Substitutions in a nanobody against RidA

Our target is the enamine deaminase RidA (YjgF/YER057c/UK114 family) from Actinomycetes: MGKVIQMERTPINPWSWSVTLGFDQATLVEGHRRQLVCSGQDAVDANGTPLHPDDMAAQIELAMDNLQEVLDGAEMTLANVVRLNVYSTDVDELFKHFPLITERFGGNRFATSVLGVARLAAPQLKVLLEATAVD

Our starting nanobody, numbered sequentially along the chain: EVQLQASGGGLVQPGGSLRLSCAASGINIGLTVMSWYRQAPGKQREVVATIVFMGVTEYQDSVEGRFTISRDMAKNTVYLQMNSLKPEDTAVYFCNARYARKGGAEYWGQGTQVTVSS

This is the structural model for those sequences.
């Protein structure tokens, strides 16, 4: 009788300050079967048209929905994410709404970076989410 | 369960200072939207100051420059330092925590009275 070998993920935190902000200094992944490397997800509709100009909260929600759709296509969920890069044209505005992102992940922690950029590909877009997922 | 314990109110003369504290349990103040609200007699409750992820703050125009919201992550506690107090700051002050998503939970502390009178 064979047994299912499950992926292990281990938070690595030489310091604890990031844990109180909902992320780990690293995520060690061992024994995974698949790795999904996602393109950046932003606030576009199914045709790639930017929506919600000037509305950071709505852009975050749509970008998260789009990320979930991409994960669904690989039969994965937000729980499979082990790395997230967040790019924004206005980091202070992003931080006012950042709990929308952490709440969507349900308190799961993983490796995260947040970077400010001069602009995203479309000038109306204020935030982009770039994830890596494993199972 | 989530509990927000506000304290630090009192009677003070105009120009004086007070520091309010809101000790939180059952919720991570670094990942939620933390605010101080106030309600004067006969008026609607209004937001005074908000602090969110990475310490980003917002203030009501009437208190900006006089009030400072801050937090101590190790104690899971939010503060409101109130300087240059005026009679119009007289109100019951409430600590509030909310999740940012639509329909997300919201929690209120007990009010603490601030009275500014000569």
């Amino acid at each position: 009788m064979g047994k299912v070998i499950q992926m292990e993920r281990t938070p690595i935190n030489p310091w604890s300050w990031s844990v109180t902000l909902g992320f780990d200094q690293a995520t060690l992944v061992e024994g995974h079967r698949r790795q999904l490397v996602c393109s950046g997800q932003d606030a576009v509709d199914a045709n790639g048209t930017p929506l919600h100009p000037d509305d950071m909260a709505a852009q975050i929600e749509l970008a998260m929905d789009n990320l979930q759709e991409v994960l669904d296509g690989a039969e994965m969920t937000l729980a499979n994410v082990v790395r997230l890069n967040v790019y924004s044209t206005d980091v202070d505005e992003l931080f006012k709404h950042f709990p929308l992102i952490t709440e969507r992940f349900g308190g799961n922690r993983f490796a995260t970076s947040v970077l400010g950029v001069a602009r995203l590909a479309a000038p109306q877009l204020k935030v982009l989410l770039e994830a890596t997922a494993v199972d | 369960e989530v509990q927000l314990q506000a304290s630090g109110g009192g009677l003070v003369q105009p120009g004086g200072s007070l520091r309010l504290s809101c000790a939180a349990s059952g919720i991570n103040i670094g990942l939620t939207v933390m605010s101080w609200y106030r309600q004067a007699p006969g008026k609607q409750r209004e937001v005074v100051a908000t602090i969110v992820f990475m310490g980003v703050t917002e203030y009501q125009d009437s208190v900006e420059g006089r009030f400072t919201i801050s937090r101590d992550m190790a104690k899971n506690t939010v503060y409101l330092q109130m300087n240059s107090l005026k009679p119009e700051d007289t109100a019951v002050y409430f600590c509030n925590a909310r999740y940012a998503r639509k329909g997300g939970a919201e929690y209120w502390g007990q009010g603490t009275q601030v009275t500014v009178s000569s």

Every structure here is computed, and every binding outcome is a prediction drawn from those structures rather than a measurement.

1. If you change phenylalanine 53 to leucine in this binder, predicted binding goes down. Phe53, in CDR2, rests against a hydrophobic patch formed by the target's Leu21, Phe95 and Phe98. Leucine is also hydrophobic, but smaller and without a flat ring, so it may fill the patch less well. The mutant cannot be placed reliably on the target, and the starting sequence remains our working design.

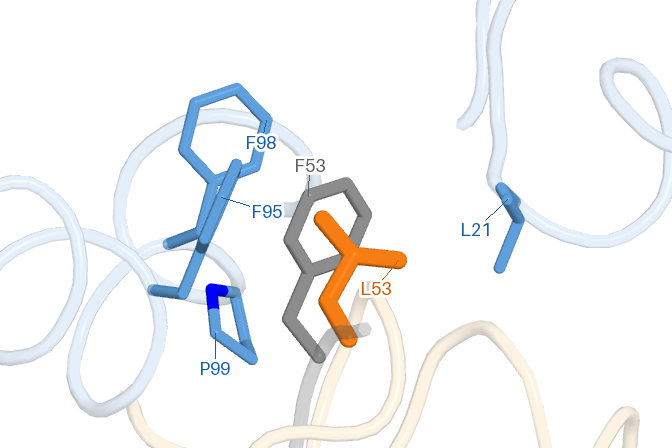
Phenylalanine 53 to leucine near the target's Leu21, Phe95 and Phe98, with the old side chain gray, the new one orange and target residues blue. The close-ups each come from a single predicted structure, whose polar contacts are dashed; only those that persist from model to model count as bonds in the text.

2. Next we pair phenylalanine 53 to tryptophan with arginine 101 to aspartate. All told, this mutant is predicted to bind more weakly. Arg101, in CDR3, makes a backbone hydrogen bond to the target's Glu103, and aspartate could bring an unwelcome negative charge near that acid. But the binding position is uncertain, and we cannot divide the blame between the substitutions.

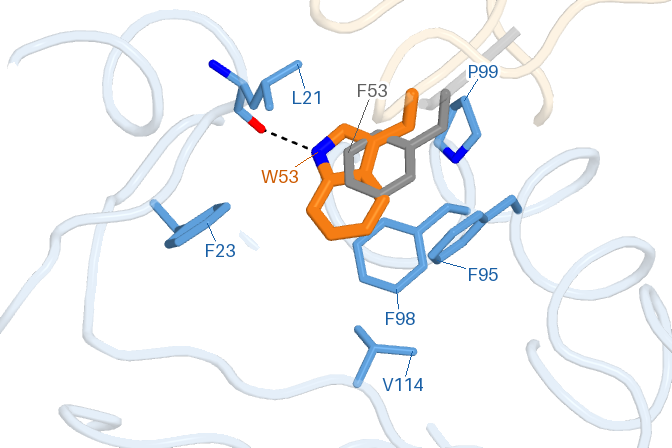
Phenylalanine 53 to tryptophan beside the target's Leu21, Phe23, Phe95 and Phe98.

3. Now alanine 100 to tyrosine: predicted affinity worsens. The binder's Ala100, in CDR3, touches the target's Pro99 and Leu100, while its backbone hydrogen-bonds to Glu103. No dependable complex emerges with tyrosine. Perhaps a broad, rigid ring is hard to fit so close to the target's helix.

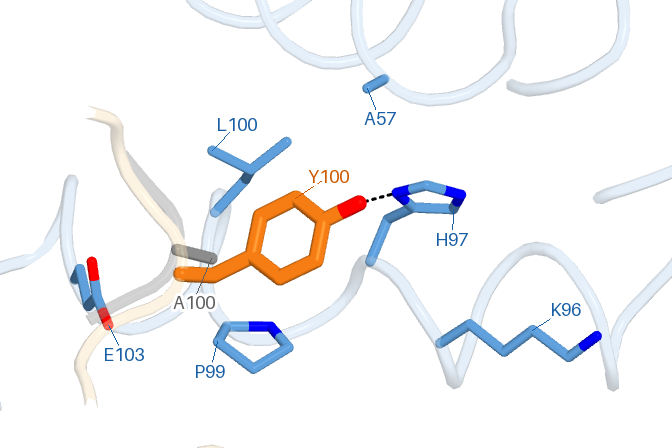
Alanine 100 to tyrosine near the target's His97, Pro99, Leu100 and Glu103.

4. If we change tyrosine 99 to threonine, binding is expected to be poorer. The binder's Tyr99, also in CDR3, lies against the target's Glu103. Threonine keeps a hydroxyl but has far less reach and surface, which may be why the mutant finds no clear seat.

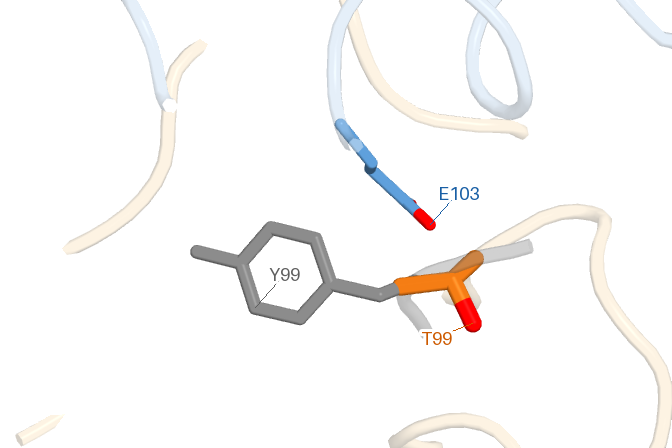
Tyrosine 99 to threonine, shown with the target's Glu103.

5. Change tyrosine 99 to serine, and modelled binding goes down. Again the placement is unreliable. A small polar side chain apparently cannot stand in for the ring that meets the target's Glu103.

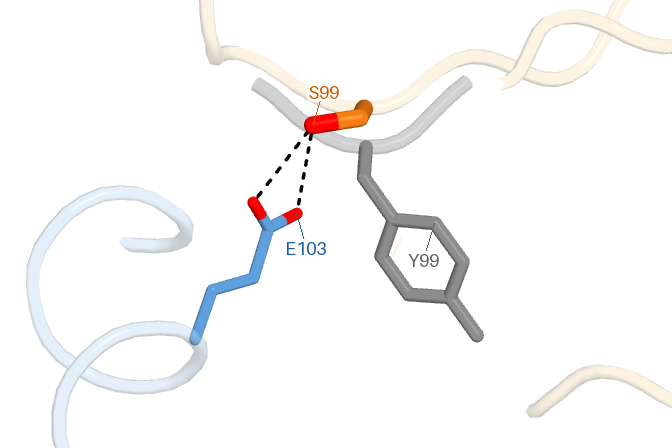
Tyrosine 99 to serine beside the target's Glu103.

6. The tyrosine 99 to arginine mutant is, all told, predicted to bind more weakly. You might expect a salt bridge with the target's Glu103, but no trustworthy arrangement appears. Together, these substitutions suggest that tyrosine's shape matters more here than a hydroxyl or a complementary charge alone.

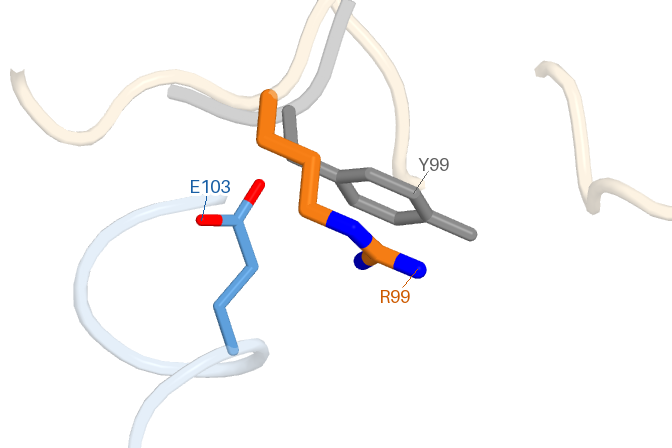
Tyrosine 99 to arginine near the target's Glu103.

7. Over to CDR2, with valine 52 to tryptophan: computed affinity worsens. Val52 leans on the target's Lys96, whose long hydrocarbon stem makes a reasonable partner for a nonpolar group. Tryptophan's fused rings may be too bulky for the space, though the complex is too uncertain to show that.

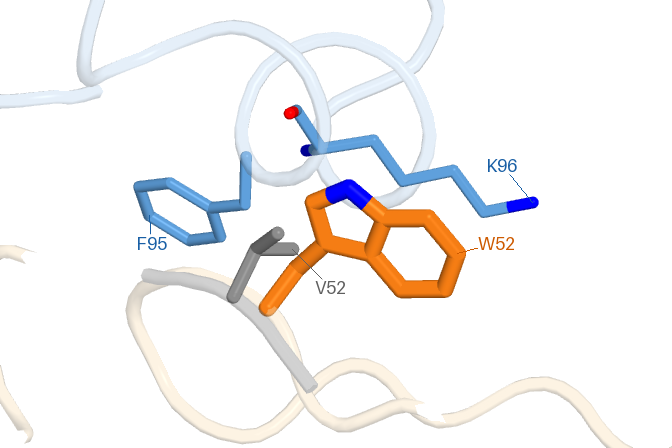
Valine 52 to tryptophan beside the target's Phe95 and Lys96.

8. If we change glycine 30 to leucine, the prediction is for poorer binding. Gly30, in CDR1, only grazes the target's Thr20, and the mutant has no well-defined position on the target. A side chain might crowd this edge, or the loop might need glycine's backbone freedom.

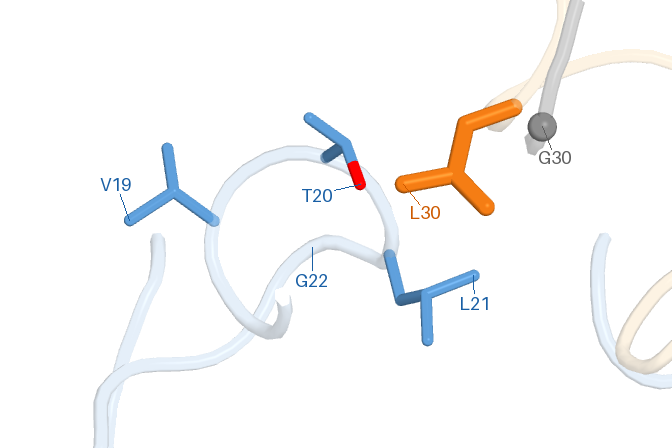
Glycine 30 to leucine, overlaid on the earlier design's pose, near the target's Val19, Thr20 and Leu21.

9. If you change leucine 31 to glutamate together with tyrosine 99 to valine, predicted binding drops. Leu31, in CDR1, covers the target's Leu21 and Gly22, where a carboxylate would probably be a poor match. Valine, meanwhile, removes the ring beside the target's Glu103. Either could explain why this mutant fails to settle convincingly.

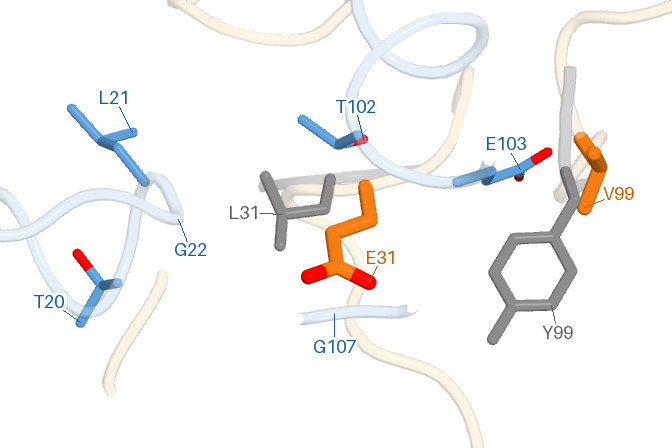
Leucine 31 to glutamate and tyrosine 99 to valine, with the target's Leu21, Gly22 and Glu103.

10. Here we combine phenylalanine 53 to asparagine with tyrosine 99 to phenylalanine. Overall, the mutant is expected to bind more weakly, and its placement is doubtful. Asparagine offers a small polar amide to the target's hydrophobic patch, a plausible cost. Because the substitutions come together, we cannot tell whether the binder's Tyr99 needs its hydroxyl.

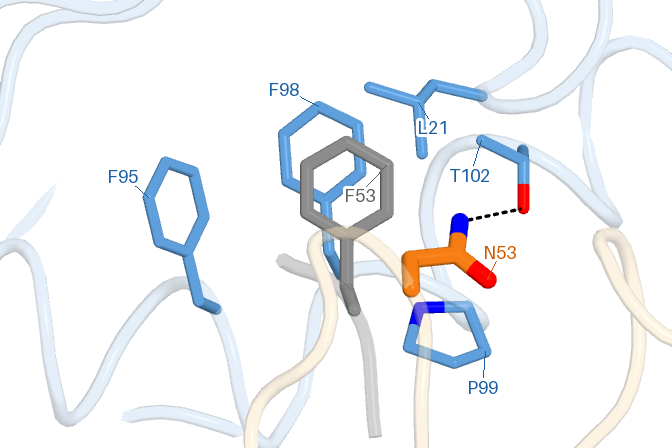
Phenylalanine 53 to asparagine near the target's Leu21, Phe95 and Phe98.

11. Now phenylalanine 53 to tyrosine: predicted affinity improves greatly. The ring still meets the target's Leu21, Phe95 and Phe98, and the residue gains a hydrogen bond to the backbone of Leu21. The likely lesson is that the added hydroxyl finds a polar partner without sacrificing the hydrophobic fit. This mutant becomes the working design.

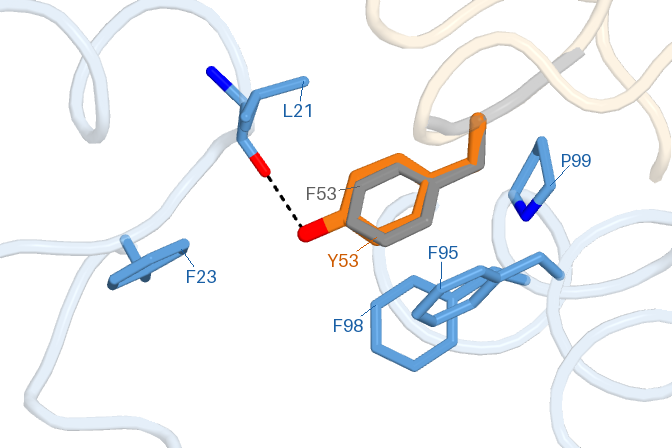
Phenylalanine 53 to tyrosine among the target's Leu21, Phe23, Phe95 and Phe98.

12. If we then change alanine 100 to methionine, binding is predicted to be better. The binder's Met100 keeps the contacts with the target's Pro99 and Leu100 and the backbone hydrogen bond to Glu103, and it also reaches His97. A slender, flexible chain can presumably follow this surface where tyrosine's ring could not. Next door, the binder's Arg101 trades a salt bridge with Glu103 for close packing against it. We carry Met100 forward alongside Tyr53.

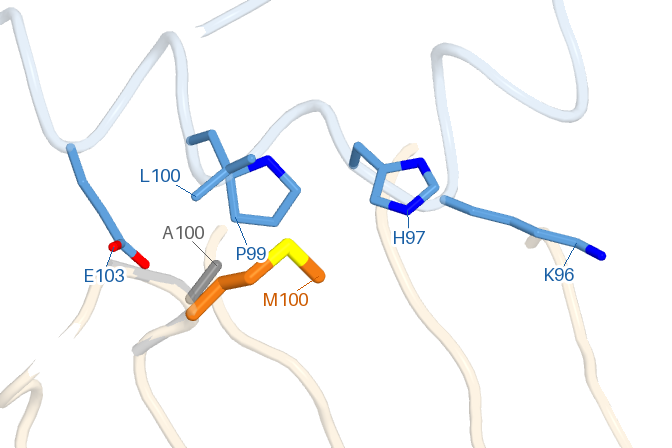
Alanine 100 to methionine near the target's His97, Pro99, Leu100 and Glu103.

13. If you change tyrosine 53 to tryptophan, modelled binding falls. Tryptophan preserves the hydrogen bond to the target's Leu21 backbone and the hydrophobic contacts, and even extends to Phe23 and Val114. However, the binder's Met54 loses its contact with Leu21. The larger ring may gain its reach at a neighbor's expense, so we keep Tyr53.

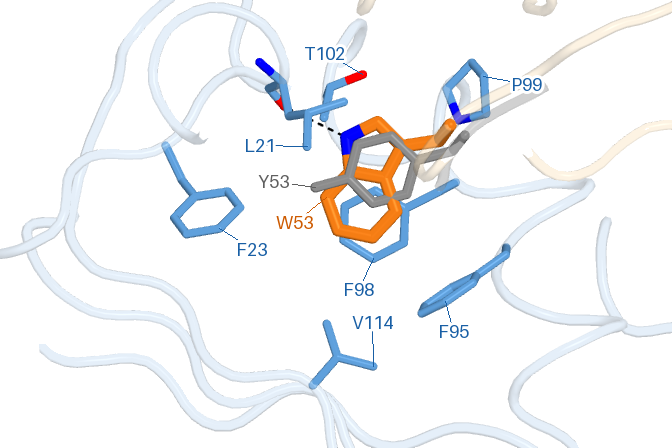
Tyrosine 53 to tryptophan with the target's Leu21, Phe23, Phe95, Phe98 and Val114.

14. Take glycine 30 to arginine together with glutamate 58 to aspartate. All told, this mutant is predicted to bind far more weakly, with no credible binding position. Arginine adds bulk where Gly30 merely brushes the target's Thr20 and Leu21. Glu58, in CDR2, lies against the target's Lys96 and forms a salt bridge with it, which the shorter aspartate might struggle to maintain. Either or both could be responsible.

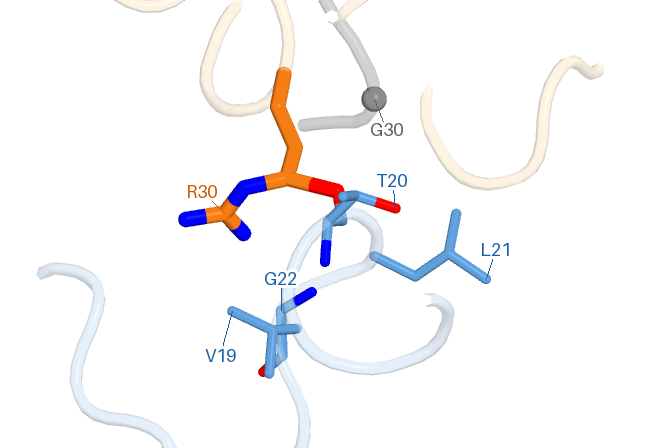
Glycine 30 to arginine near the target's Val19, Thr20, Leu21 and Gly22.

15. On to leucine 31 to methionine: expected affinity worsens. In the working design, Leu31 touches the target's Leu21, Gly22 and Thr102. Methionine retains all of these and adds Thr20, so the contacts do not explain the loss. Leucine's branched, less flexible shape may simply fit better, and it stays.

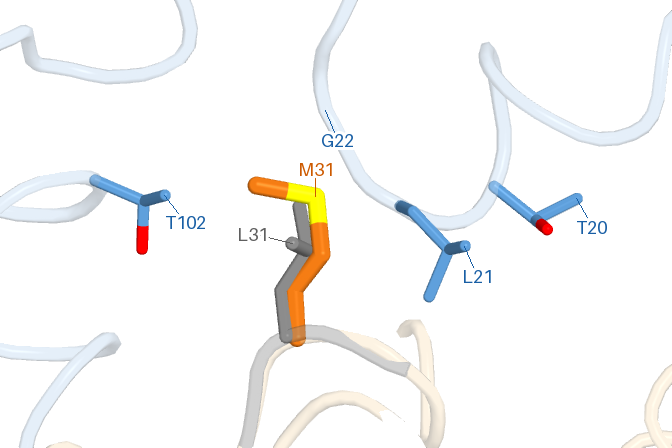
Leucine 31 to methionine beside the target's Thr20, Leu21, Gly22 and Thr102.

16. If we change threonine 32 to valine and valine 52 to phenylalanine, the prediction is for better binding. Position 32, in CDR1, has no persistent target contact before or after. Phe52 lies against the target's Lys96, as valine did, and the binder's Val56 gains a contact with the target's Asp92. A single ring may suit the lysine's stem without tryptophan's bulk, but Val32 could also help by shaping its loop. We cannot credit either alone, and both join the working design.

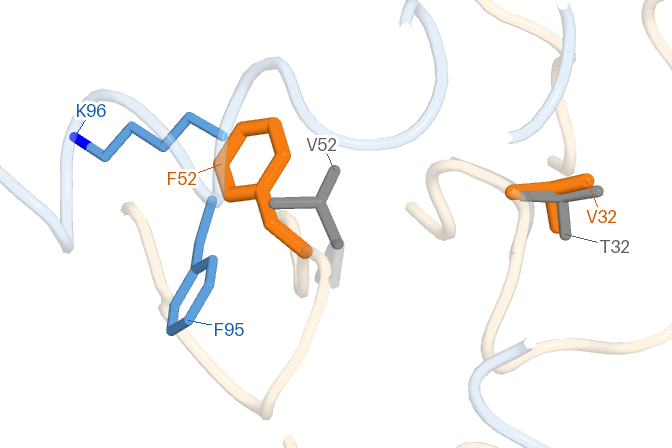
Valine 52 to phenylalanine and threonine 32 to valine, with the target's Phe95 and Lys96.

17. Change glycine 30 to methionine along with valine 56 to glutamate, and computed binding goes down sharply. Val56, in CDR2, nestles against the target's Asp92, Phe95 and Lys96, so glutamate would put a charge beside both an acid and a hydrophobic ring. Methionine again adds a side chain near the target's Thr20 and Leu21. The complex is too poorly defined to separate these explanations.

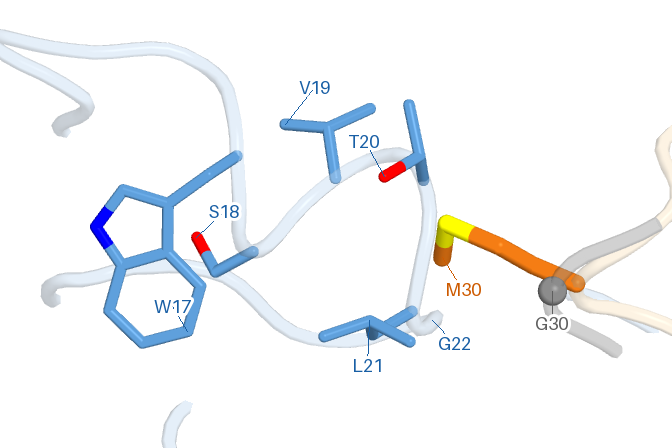
Glycine 30 to methionine, overlaid on the earlier design's pose, near the target's Val19, Thr20 and Leu21.

18. The phenylalanine 52 to isoleucine mutant is, on the whole, predicted to bind more weakly. Isoleucine still touches the target's Lys96 and adds Pro99, but the binder's Val56 loses its contact with Asp92. Since Val32 is unchanged, this supports a contribution from the phenylalanine itself, perhaps in how it seats CDR2. We keep Phe52.

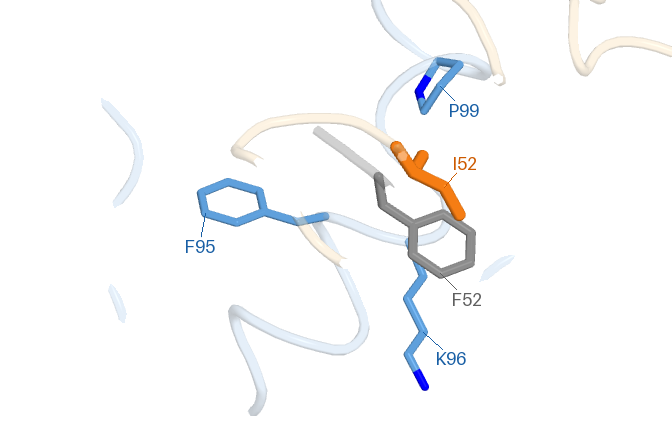
Phenylalanine 52 to isoleucine near the target's Phe95, Lys96 and Pro99.

The best design overall is mutant 16, carrying Val32, Phe52, Tyr53 and Met100. It has a confidently modelled interface and is predicted to bind far better than the starting nanobody.

Its sequence: EVQLQASGGGLVQPGGSLRLSCAASGINIGLVVMSWYRQAPGKQREVVATIFYMGVTEYQDSVEGRFTISRDMAKNTVYLQMNSLKPEDTAVYFCNARYMRKGGAEYWGQGTQVTVSS

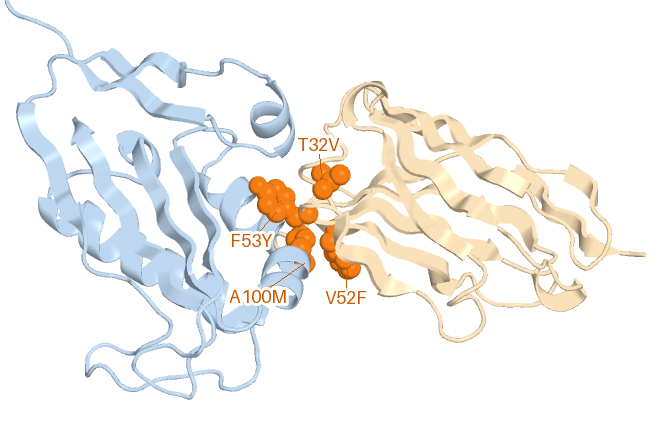
The final complex, with the target pale blue, the binder pale orange and the side chains that differ from the start as orange spheres.

So what does this target want? The predictions favor, above all, tyrosine at binder position 53, covering the target's Leu21, Phe95 and Phe98 while hydrogen-bonding to the Leu21 backbone. The binder's Leu31 and Met54 add hydrophobic cover around that patch. Around the target's Lys96, the favored arrangement has phenylalanine at 52, valine at 56 and glutamate at 58 for the salt bridge, although the last two were only replaced in pairs with other changes.

In CDR3, the predictions favor a flexible methionine at 100 along the target's His97, Pro99 and Leu100, with the binder's Tyr99 and Arg101 attending to Glu103. Arg101 shows its salt bridge again in the final model, so that interaction seems to come and go. The binder's Asn28 and framework Met73 meet the target's Thr20, but neither was varied.

The predictions argue against replacing the binder's Gly30 or Tyr99, against tryptophan at 52 or 53, and against tyrosine at 100. More tentatively, they discourage acidic side chains at 31, 56 and 101. And touching more of the target is not enough: Trp53, Met31 and Ile52 each reach something new, yet each lowers predicted binding.